# A nanobody against a DUF6916 domain-containing protein

The starting design was a nanobody (VHH) that sat against a helix and a loop of its target, a DUF6916 domain-containing protein from Pseudomonadota. All structures and binding effects described here were computed, not measured in a laboratory.

Target sequence: MHPSLELFTPLLGTDFTVETQAGPVVLRLEGCTEAPRRGLPEQFRAPLSLIFSGPRQPILAQDNFAVEHPVLAHQVWCIAPVMPPLPGTQGSVATPPDRQRYQVLFA

Starting nanobody: QVQLVESGGGLVQAGGSLRLSCAASGSISGIINRGWYRQAPGKQRELVAAISSRGRTAYADSVKGRFTLSRDNAKNTVYLQMNSLKPEDTAVYYCNVRSSGSYWGQGTQVTVSS

In silico complex, binder last:
């Protein structure tokens, strides 16, 4: 699987199942964005960031998890809990305040 | 070479139903999923429904409870039953098969009048 904005943008708002030792946890894709290149030459890909929301409990600690989605082949992603962005941050992806925020980064 | 043949689109009044079909014209190995996407003018293409090779389904929140994806593997065909149609469902609907690459249909227009 080659992660790209074209692959994930149609999947916004859909559910991804993360397998954990305590059973599956369902995350919702809230956003997908490319970070600014900040001088990175054009022949390199811009970083891709996926933002997910999930239940407040259980909270997933940063780790590699198996991830299932009907559109994707089997995936293993590093999923990390992250803080909401500061208010007024341009281009940031919002998550519902009653849900836990996570990020997956692809280089 | 594989072609996806879509049928079933058209004009329908709000509250009505349509059934979309997508038949593959050949063998595709390593299918990960099959499904339907839609794109309305000025909007990004969005997933409507997909079914994995193992039979798991995903639906957009906006269509859950109204649309049902099914498949007939013997005919290499997927169906999208669209019930309780709303004007917001108006879009071009595209069939997709994902394997090592992506196969797309030409698209079929669905128009829901108020």
């Amino acid at each position: 699987m080659h992660p790209s904005l074209e692959l994930f943008t149609p999947l916004l708002g859909t559910d991804f199942t993360v397998e954990t030792q305590a059973g599956p946890v369902v995350l919702r894709l809230e956003g997908c964005t490319e970070a600014p290149r900040r001088g990175l030459p054009e022949q390199f890909r811009a970083p891709l960031s996926l933002i997910f929301s999930g239940p407040r409990q259980p909270i997933l600690a940063q780790d590699n998890f198996a991830v299932e989605h009907p559109v994707l082949a089997h995936q293993v992603w590093c999923i990390a809990p992250v803080m909401p962005p500061l208010p007024g941050t341009q281009g940031s992806v919002a998550t519902p305040p009653d849900r836990q925020r996570y990020q997956v980064l692809f280089a | 070479q594989v072609q996806l043949v879509e049928s079933g689109g058209g004009l329908v009044q709000a509250g009505g139903s349509l059934r979309l079909s997508c038949a593959a014209s050949g063998s595709i190995s390593g299918i990960i999923n099959r499904g339907w996407y839609r794109q309305a003018p000025g909007k990004q293409r969005e997933l409507v429904a997909a079914i994995s090779s193992r039979g798991r389904t995903a639906y957009a929140d906006s269509v859950k409870g109204r649309f049902t994806l099914s498949r007939d593997n013997a005919k290499n065909t997927v169906y999208l039953q669209m019930n309780s149609l709303k004007p917001e469902d108006t879009a071009v609907y595209y069939c997709n098969v994902r394997s090592s690459g992506s196969y797309w249909g030409q698209g079929t227009q669905v128009t829901v009048s108020s």

Residues are numbered sequentially along each chain, not by an antibody scheme. The binder's framework met the helix: Gln44 lay against target Thr9, and Tyr37 against target Pro10. Binder Leu47 shared a backbone hydrogen bond with Pro10 and contacted target Leu11 and Val71, while binder Lys64 formed a salt bridge with target Asp15.

The binder's complementarity-determining regions (CDRs) met the target loop from Pro70 to Ala73, through Ile32 and Asn33 in CDR1 and Ser52 and Ala58 in CDR2. Each new design was built on and compared with the best so far, called the reference.

## CDR3 and CDR2 around target Pro70 and Val71

Arg98Ile replaced a CDR3 arginine that only grazed target Leu7 and Val71. Predicted affinity was far lower. The nanobody could not be placed reliably, suggesting that the arginine mattered more than its light contacts implied.

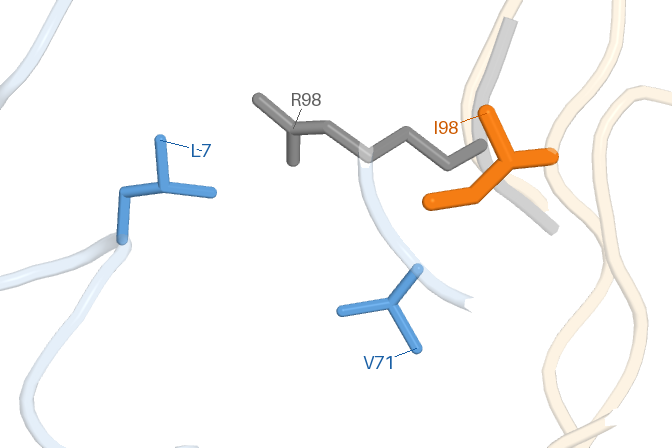
Arg98Ile is shown with the old side chain in gray, the new one in orange, and target Leu7 and Val71 in blue. Only one of the repeated predictions is pictured each time, with dashes for its possible hydrogen bonds; the description keeps to bonds found in a majority of the models.

Arg56Ser shortened a CDR2 side chain that brushed target Glu68 and Pro70. This design was a better predicted binder and became the reference. Serine kept only a light contact with Pro70, so the gain may have come from removing a long, flexible side chain that contributed little.

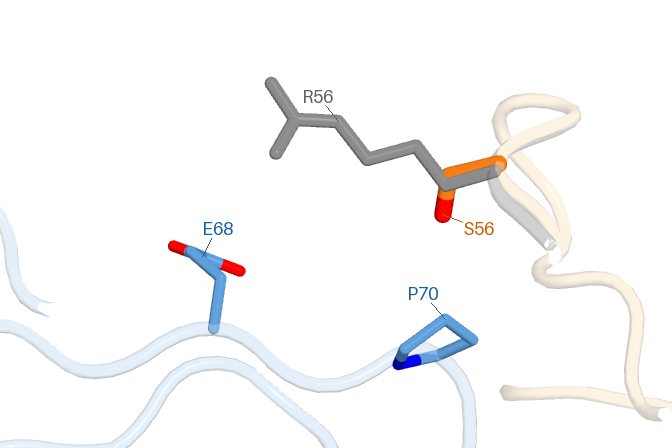
Arg56Ser is shown beside target Glu68 and Pro70.

Arg98Phe put an aromatic ring in place of the arginine near target Leu7 and Val71. The edit was predicted to weaken binding greatly. No dependable pose emerged; a flat hydrocarbon ring apparently could not stand in for arginine's flat, charged tip.

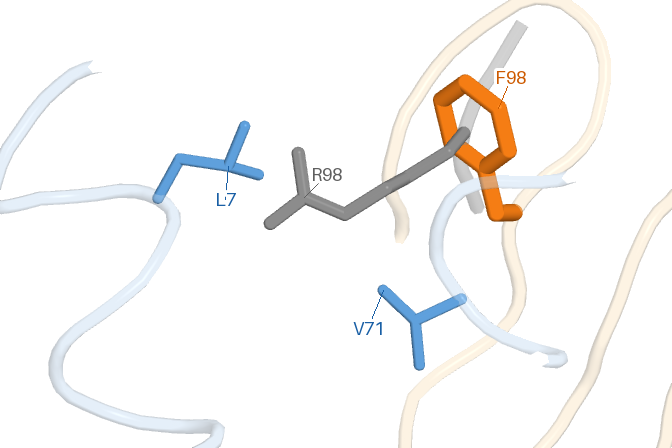
Arg98Phe is shown with target Leu7 and Val71.

Arg98Ile was then repeated with Ser56 present, the arginine still skimming target Leu7 and Val71. Predicted affinity was again far lower, and the binding arrangement was again uncertain.

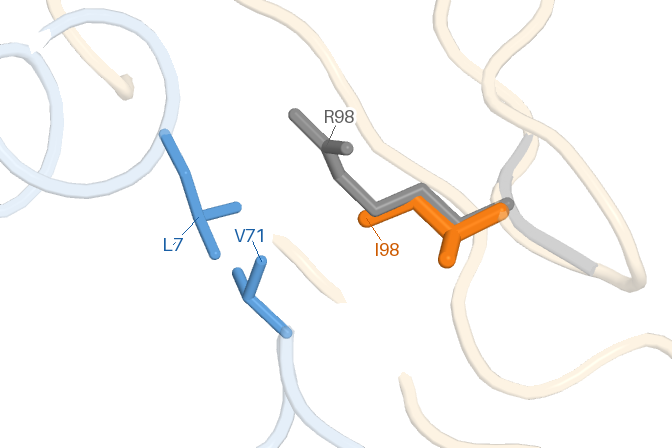
Arg98Ile is laid onto the earlier design's pose, near target Leu7 and Val71.

Ser52Phe enlarged a CDR2 residue that rested against target Pro70. The result was a much poorer predicted binder, with no trustworthy pose. The space that held serine was probably too tight for a phenyl ring.

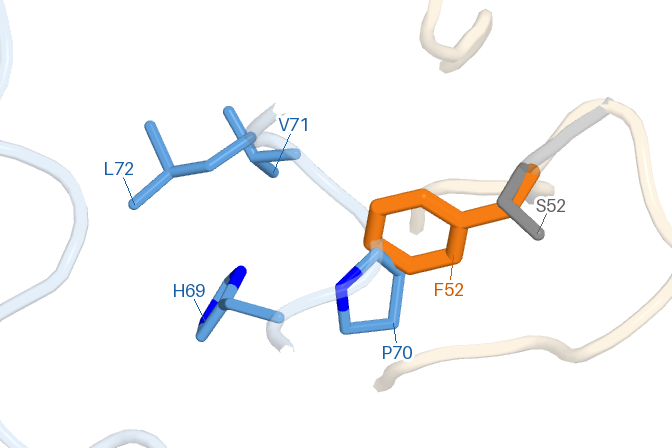
Ser52Phe is laid onto the earlier design's pose, beside target His69, Pro70, Val71 and Leu72.

Arg98Trp brought the largest aromatic side chain to the position that lightly touched target Leu7 and Val71. It was expected to reduce affinity sharply, and the complex could not be modelled with confidence. Since isoleucine, phenylalanine and tryptophan fared alike, the site may depend on arginine's charge, reach or hydrogen bonding.

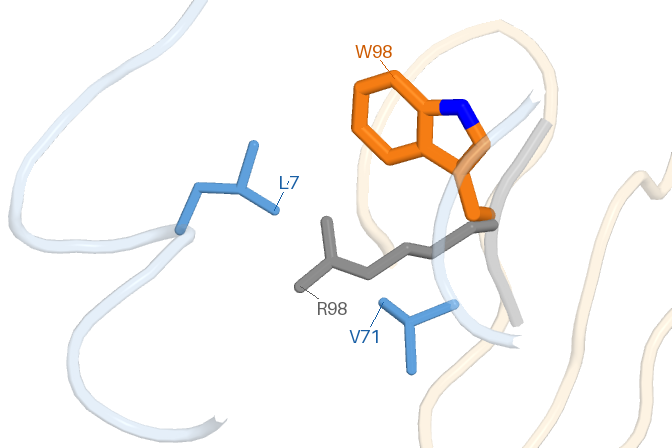
Arg98Trp is laid onto the earlier design's pose, near target Leu7 and Val71.

## CDR1 and CDR2 along the target loop

Ile32Met exchanged a branched CDR1 side chain, seated on target Leu72 and Ala73, for an unbranched one. Predicted affinity was lower. Methionine lost both contacts and merely brushed target Pro70, perhaps because it was too flexible to offer a firm surface.

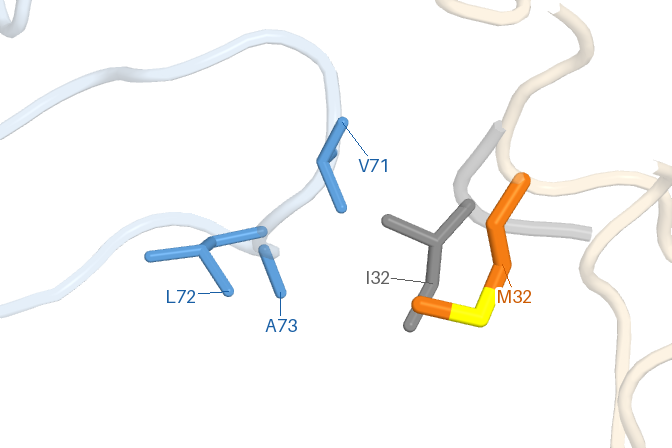
Ile32Met is shown with target Val71, Leu72 and Ala73.

Thr57Val swapped a hydroxyl for a methyl group on a CDR2 residue that grazed target Pro70. The edit was predicted to weaken binding. Valine made the same faint contact, so the contacts did not explain the loss.

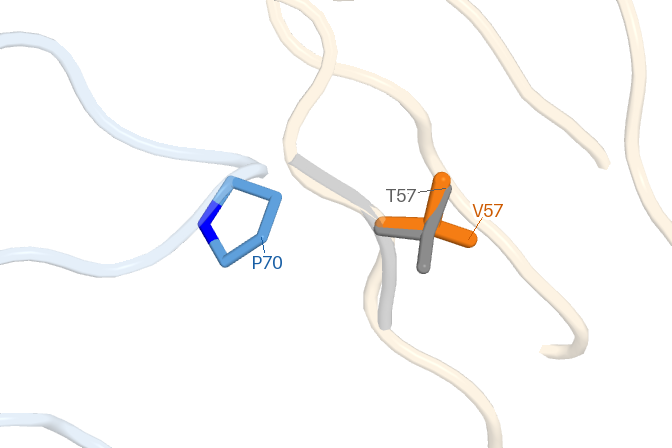
Thr57Val is shown next to target Pro70.

Asn33Phe replaced a CDR1 residue that lay against target Pro70 and Val71 and, in this reference, hydrogen-bonded to the backbone of both. The design was a far poorer predicted binder. It had no reliable pose, plausibly because the ring could not fit so close to the target backbone.

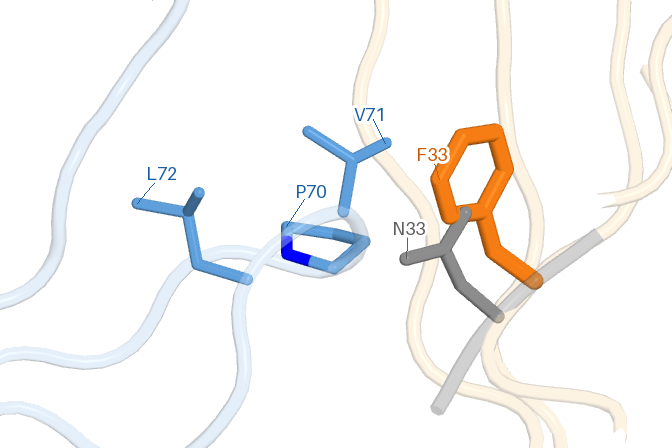
Asn33Phe is shown with target Pro70, Val71 and Leu72.

Ile32Tyr introduced a ring where isoleucine met target Leu72 and Ala73. Predicted affinity was higher, and the reference now carried Ile32Tyr + Arg56Ser. Tyrosine kept both partners, and its broad, rigid face probably covered these nonpolar residues better.

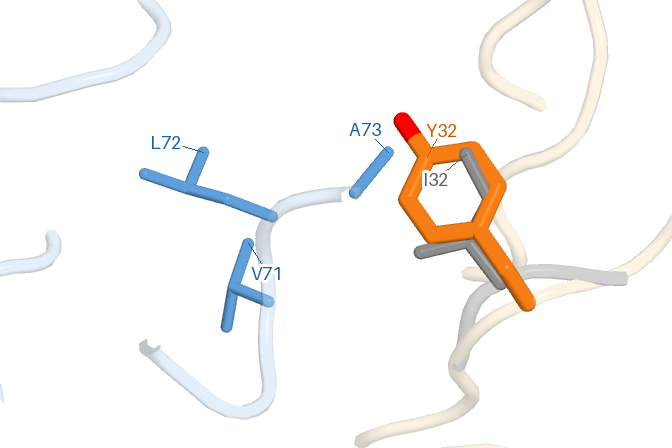
Ile32Tyr is shown beside target Val71, Leu72 and Ala73.

Ser56Val placed a branched, nonpolar side chain where serine just reached target Pro70. It was expected to reduce affinity. Valine's contact with Pro70 remained marginal, so it may have given up a polar group without gaining useful burial.

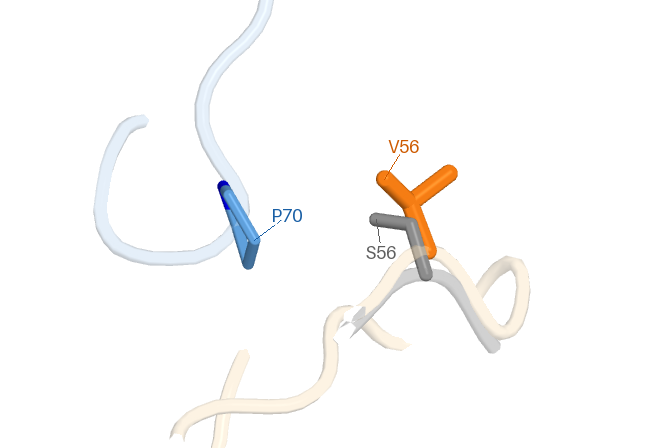
Ser56Val is shown next to target Pro70.

Asn33Leu removed the amide of a residue that contacted target Pro70 and Val71 and hydrogen-bonded to the Val71 backbone. Predicted affinity was much lower, and no convincing pose was found. Leucine is only a little larger than asparagine, but nonpolar bulk may be hard to accommodate against backbone groups that it cannot hydrogen-bond with.

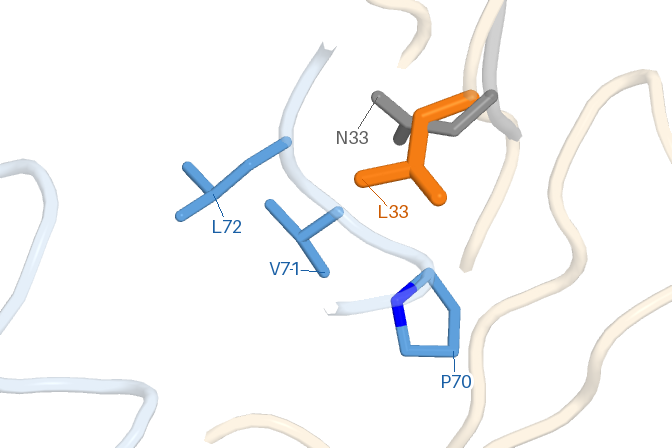
Asn33Leu is laid onto the earlier design's pose, beside target Pro70, Val71 and Leu72.

Asn33Ala cut the same side chain, with its contacts to target Pro70 and Val71, down to a methyl group. This edit was predicted to strengthen binding and joined the reference. Alanine nestled against Val71 without the hydrogen bond. That bond was thus dispensable, which pointed to bulk as the likelier problem with leucine and phenylalanine.

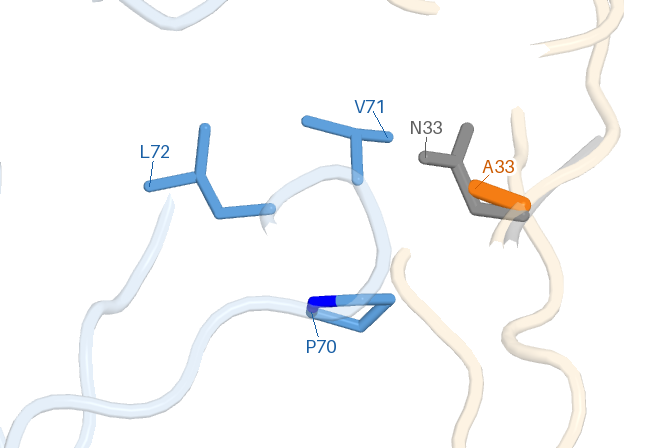
Asn33Ala is shown with target Pro70, Val71 and Leu72.

## The CDR2 edge and CDR1 position 32

Ala58Pro altered a CDR2 residue that sat against target Pro70. The design was a much poorer predicted binder and could not be positioned reliably. Proline restricts the backbone and lacks an amide hydrogen, so it may have distorted this stretch of the nanobody.

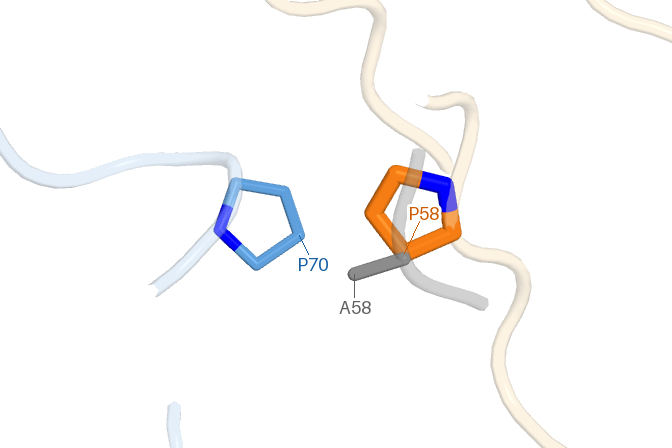
Ala58Pro is shown beside target Pro70.

Tyr32Phe removed the hydroxyl from the ring lying on target Leu72 and Ala73. Predicted affinity was essentially unchanged, and the reference kept tyrosine. Phenylalanine held the same contacts, suggesting that the ring was the useful part.

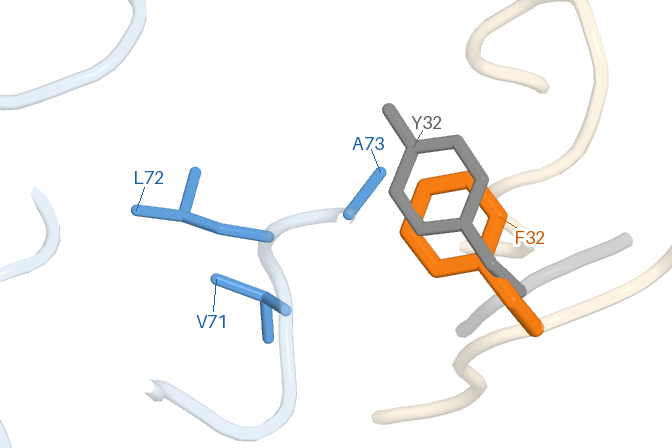
Tyr32Phe is shown with target Val71, Leu72 and Ala73.

Ser56Asp added a negative charge where serine skimmed target Pro70. It was expected to reduce affinity greatly, and the pose became uncertain. Repulsion from target Glu68, which the original arginine had brushed, was one possible cause.

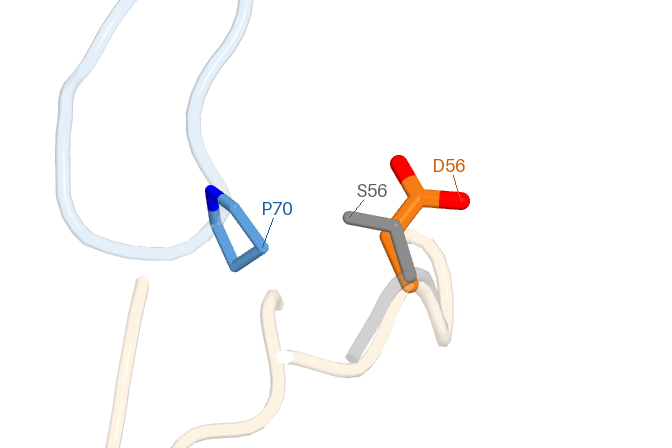
Ser56Asp is laid onto the earlier design's pose, near target Pro70.

Thr57Val was tried again, now alongside Tyr32 and Ala33, with the threonine still lightly touching target Pro70. Predicted affinity stayed about the same, and threonine was retained. Valine again grazed Pro70, leaving unexplained why the edit had been costly before.

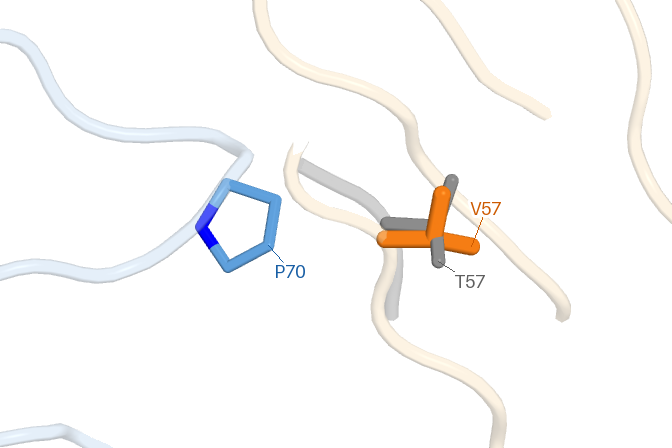
Thr57Val is shown beside target Pro70.

## The interface as a whole

The best design carried Ile32Tyr + Asn33Ala + Arg56Ser and was a far better predicted binder than the starting nanobody.

Its sequence: QVQLVESGGGLVQAGGSLRLSCAASGSISGIYARGWYRQAPGKQRELVAAISSRGSTAYADSVKGRFTLSRDNAKNTVYLQMNSLKPEDTAVYYCNVRSSGSYWGQGTQVTVSS

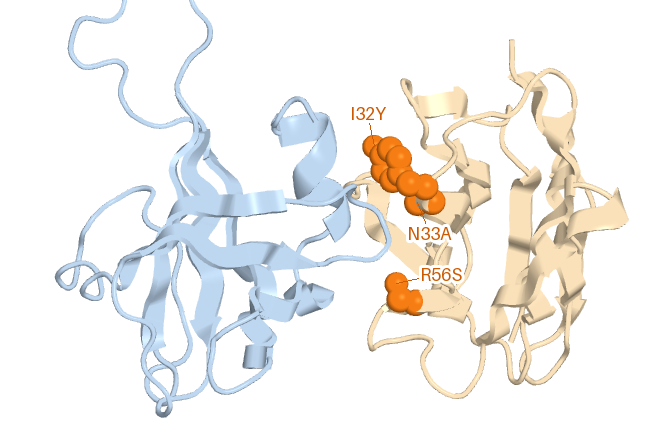
The whole complex is shown with the target in pale blue, the binder in pale orange, and the side chains changed by Ile32Tyr + Asn33Ala + Arg56Ser as orange spheres.

Its interface was modelled with confidence. Binder Arg98 now lay against target Val71 and hydrogen-bonded to its backbone, a possible clue to that position's sensitivity. Salt bridges joined binder Arg54 to target Glu68 and binder Asp61 to target Arg28, while the starting one to target Asp15 no longer appeared.

Overall, the predictions favored a close fit to the target loop from Pro70 to Ala73. On the binder, that meant an aromatic ring at 32 over target Leu72 and Ala73, a small alanine at 33 and arginine at 98 against target Val71, and compact Ser52 and Ala58 against target Pro70. Small, neutral, polar serine suited position 56, and valine offered no advantage over threonine at 57. Framework Tyr37, Gln44 and Leu47 held the target helix, although neither they nor the salt bridges were tested by edits.

The predictions disfavored hydrophobic replacements for Arg98, bulky nonpolar side chains at 33 or 52, methionine at 32, proline at 58, and valine or especially aspartate at 56.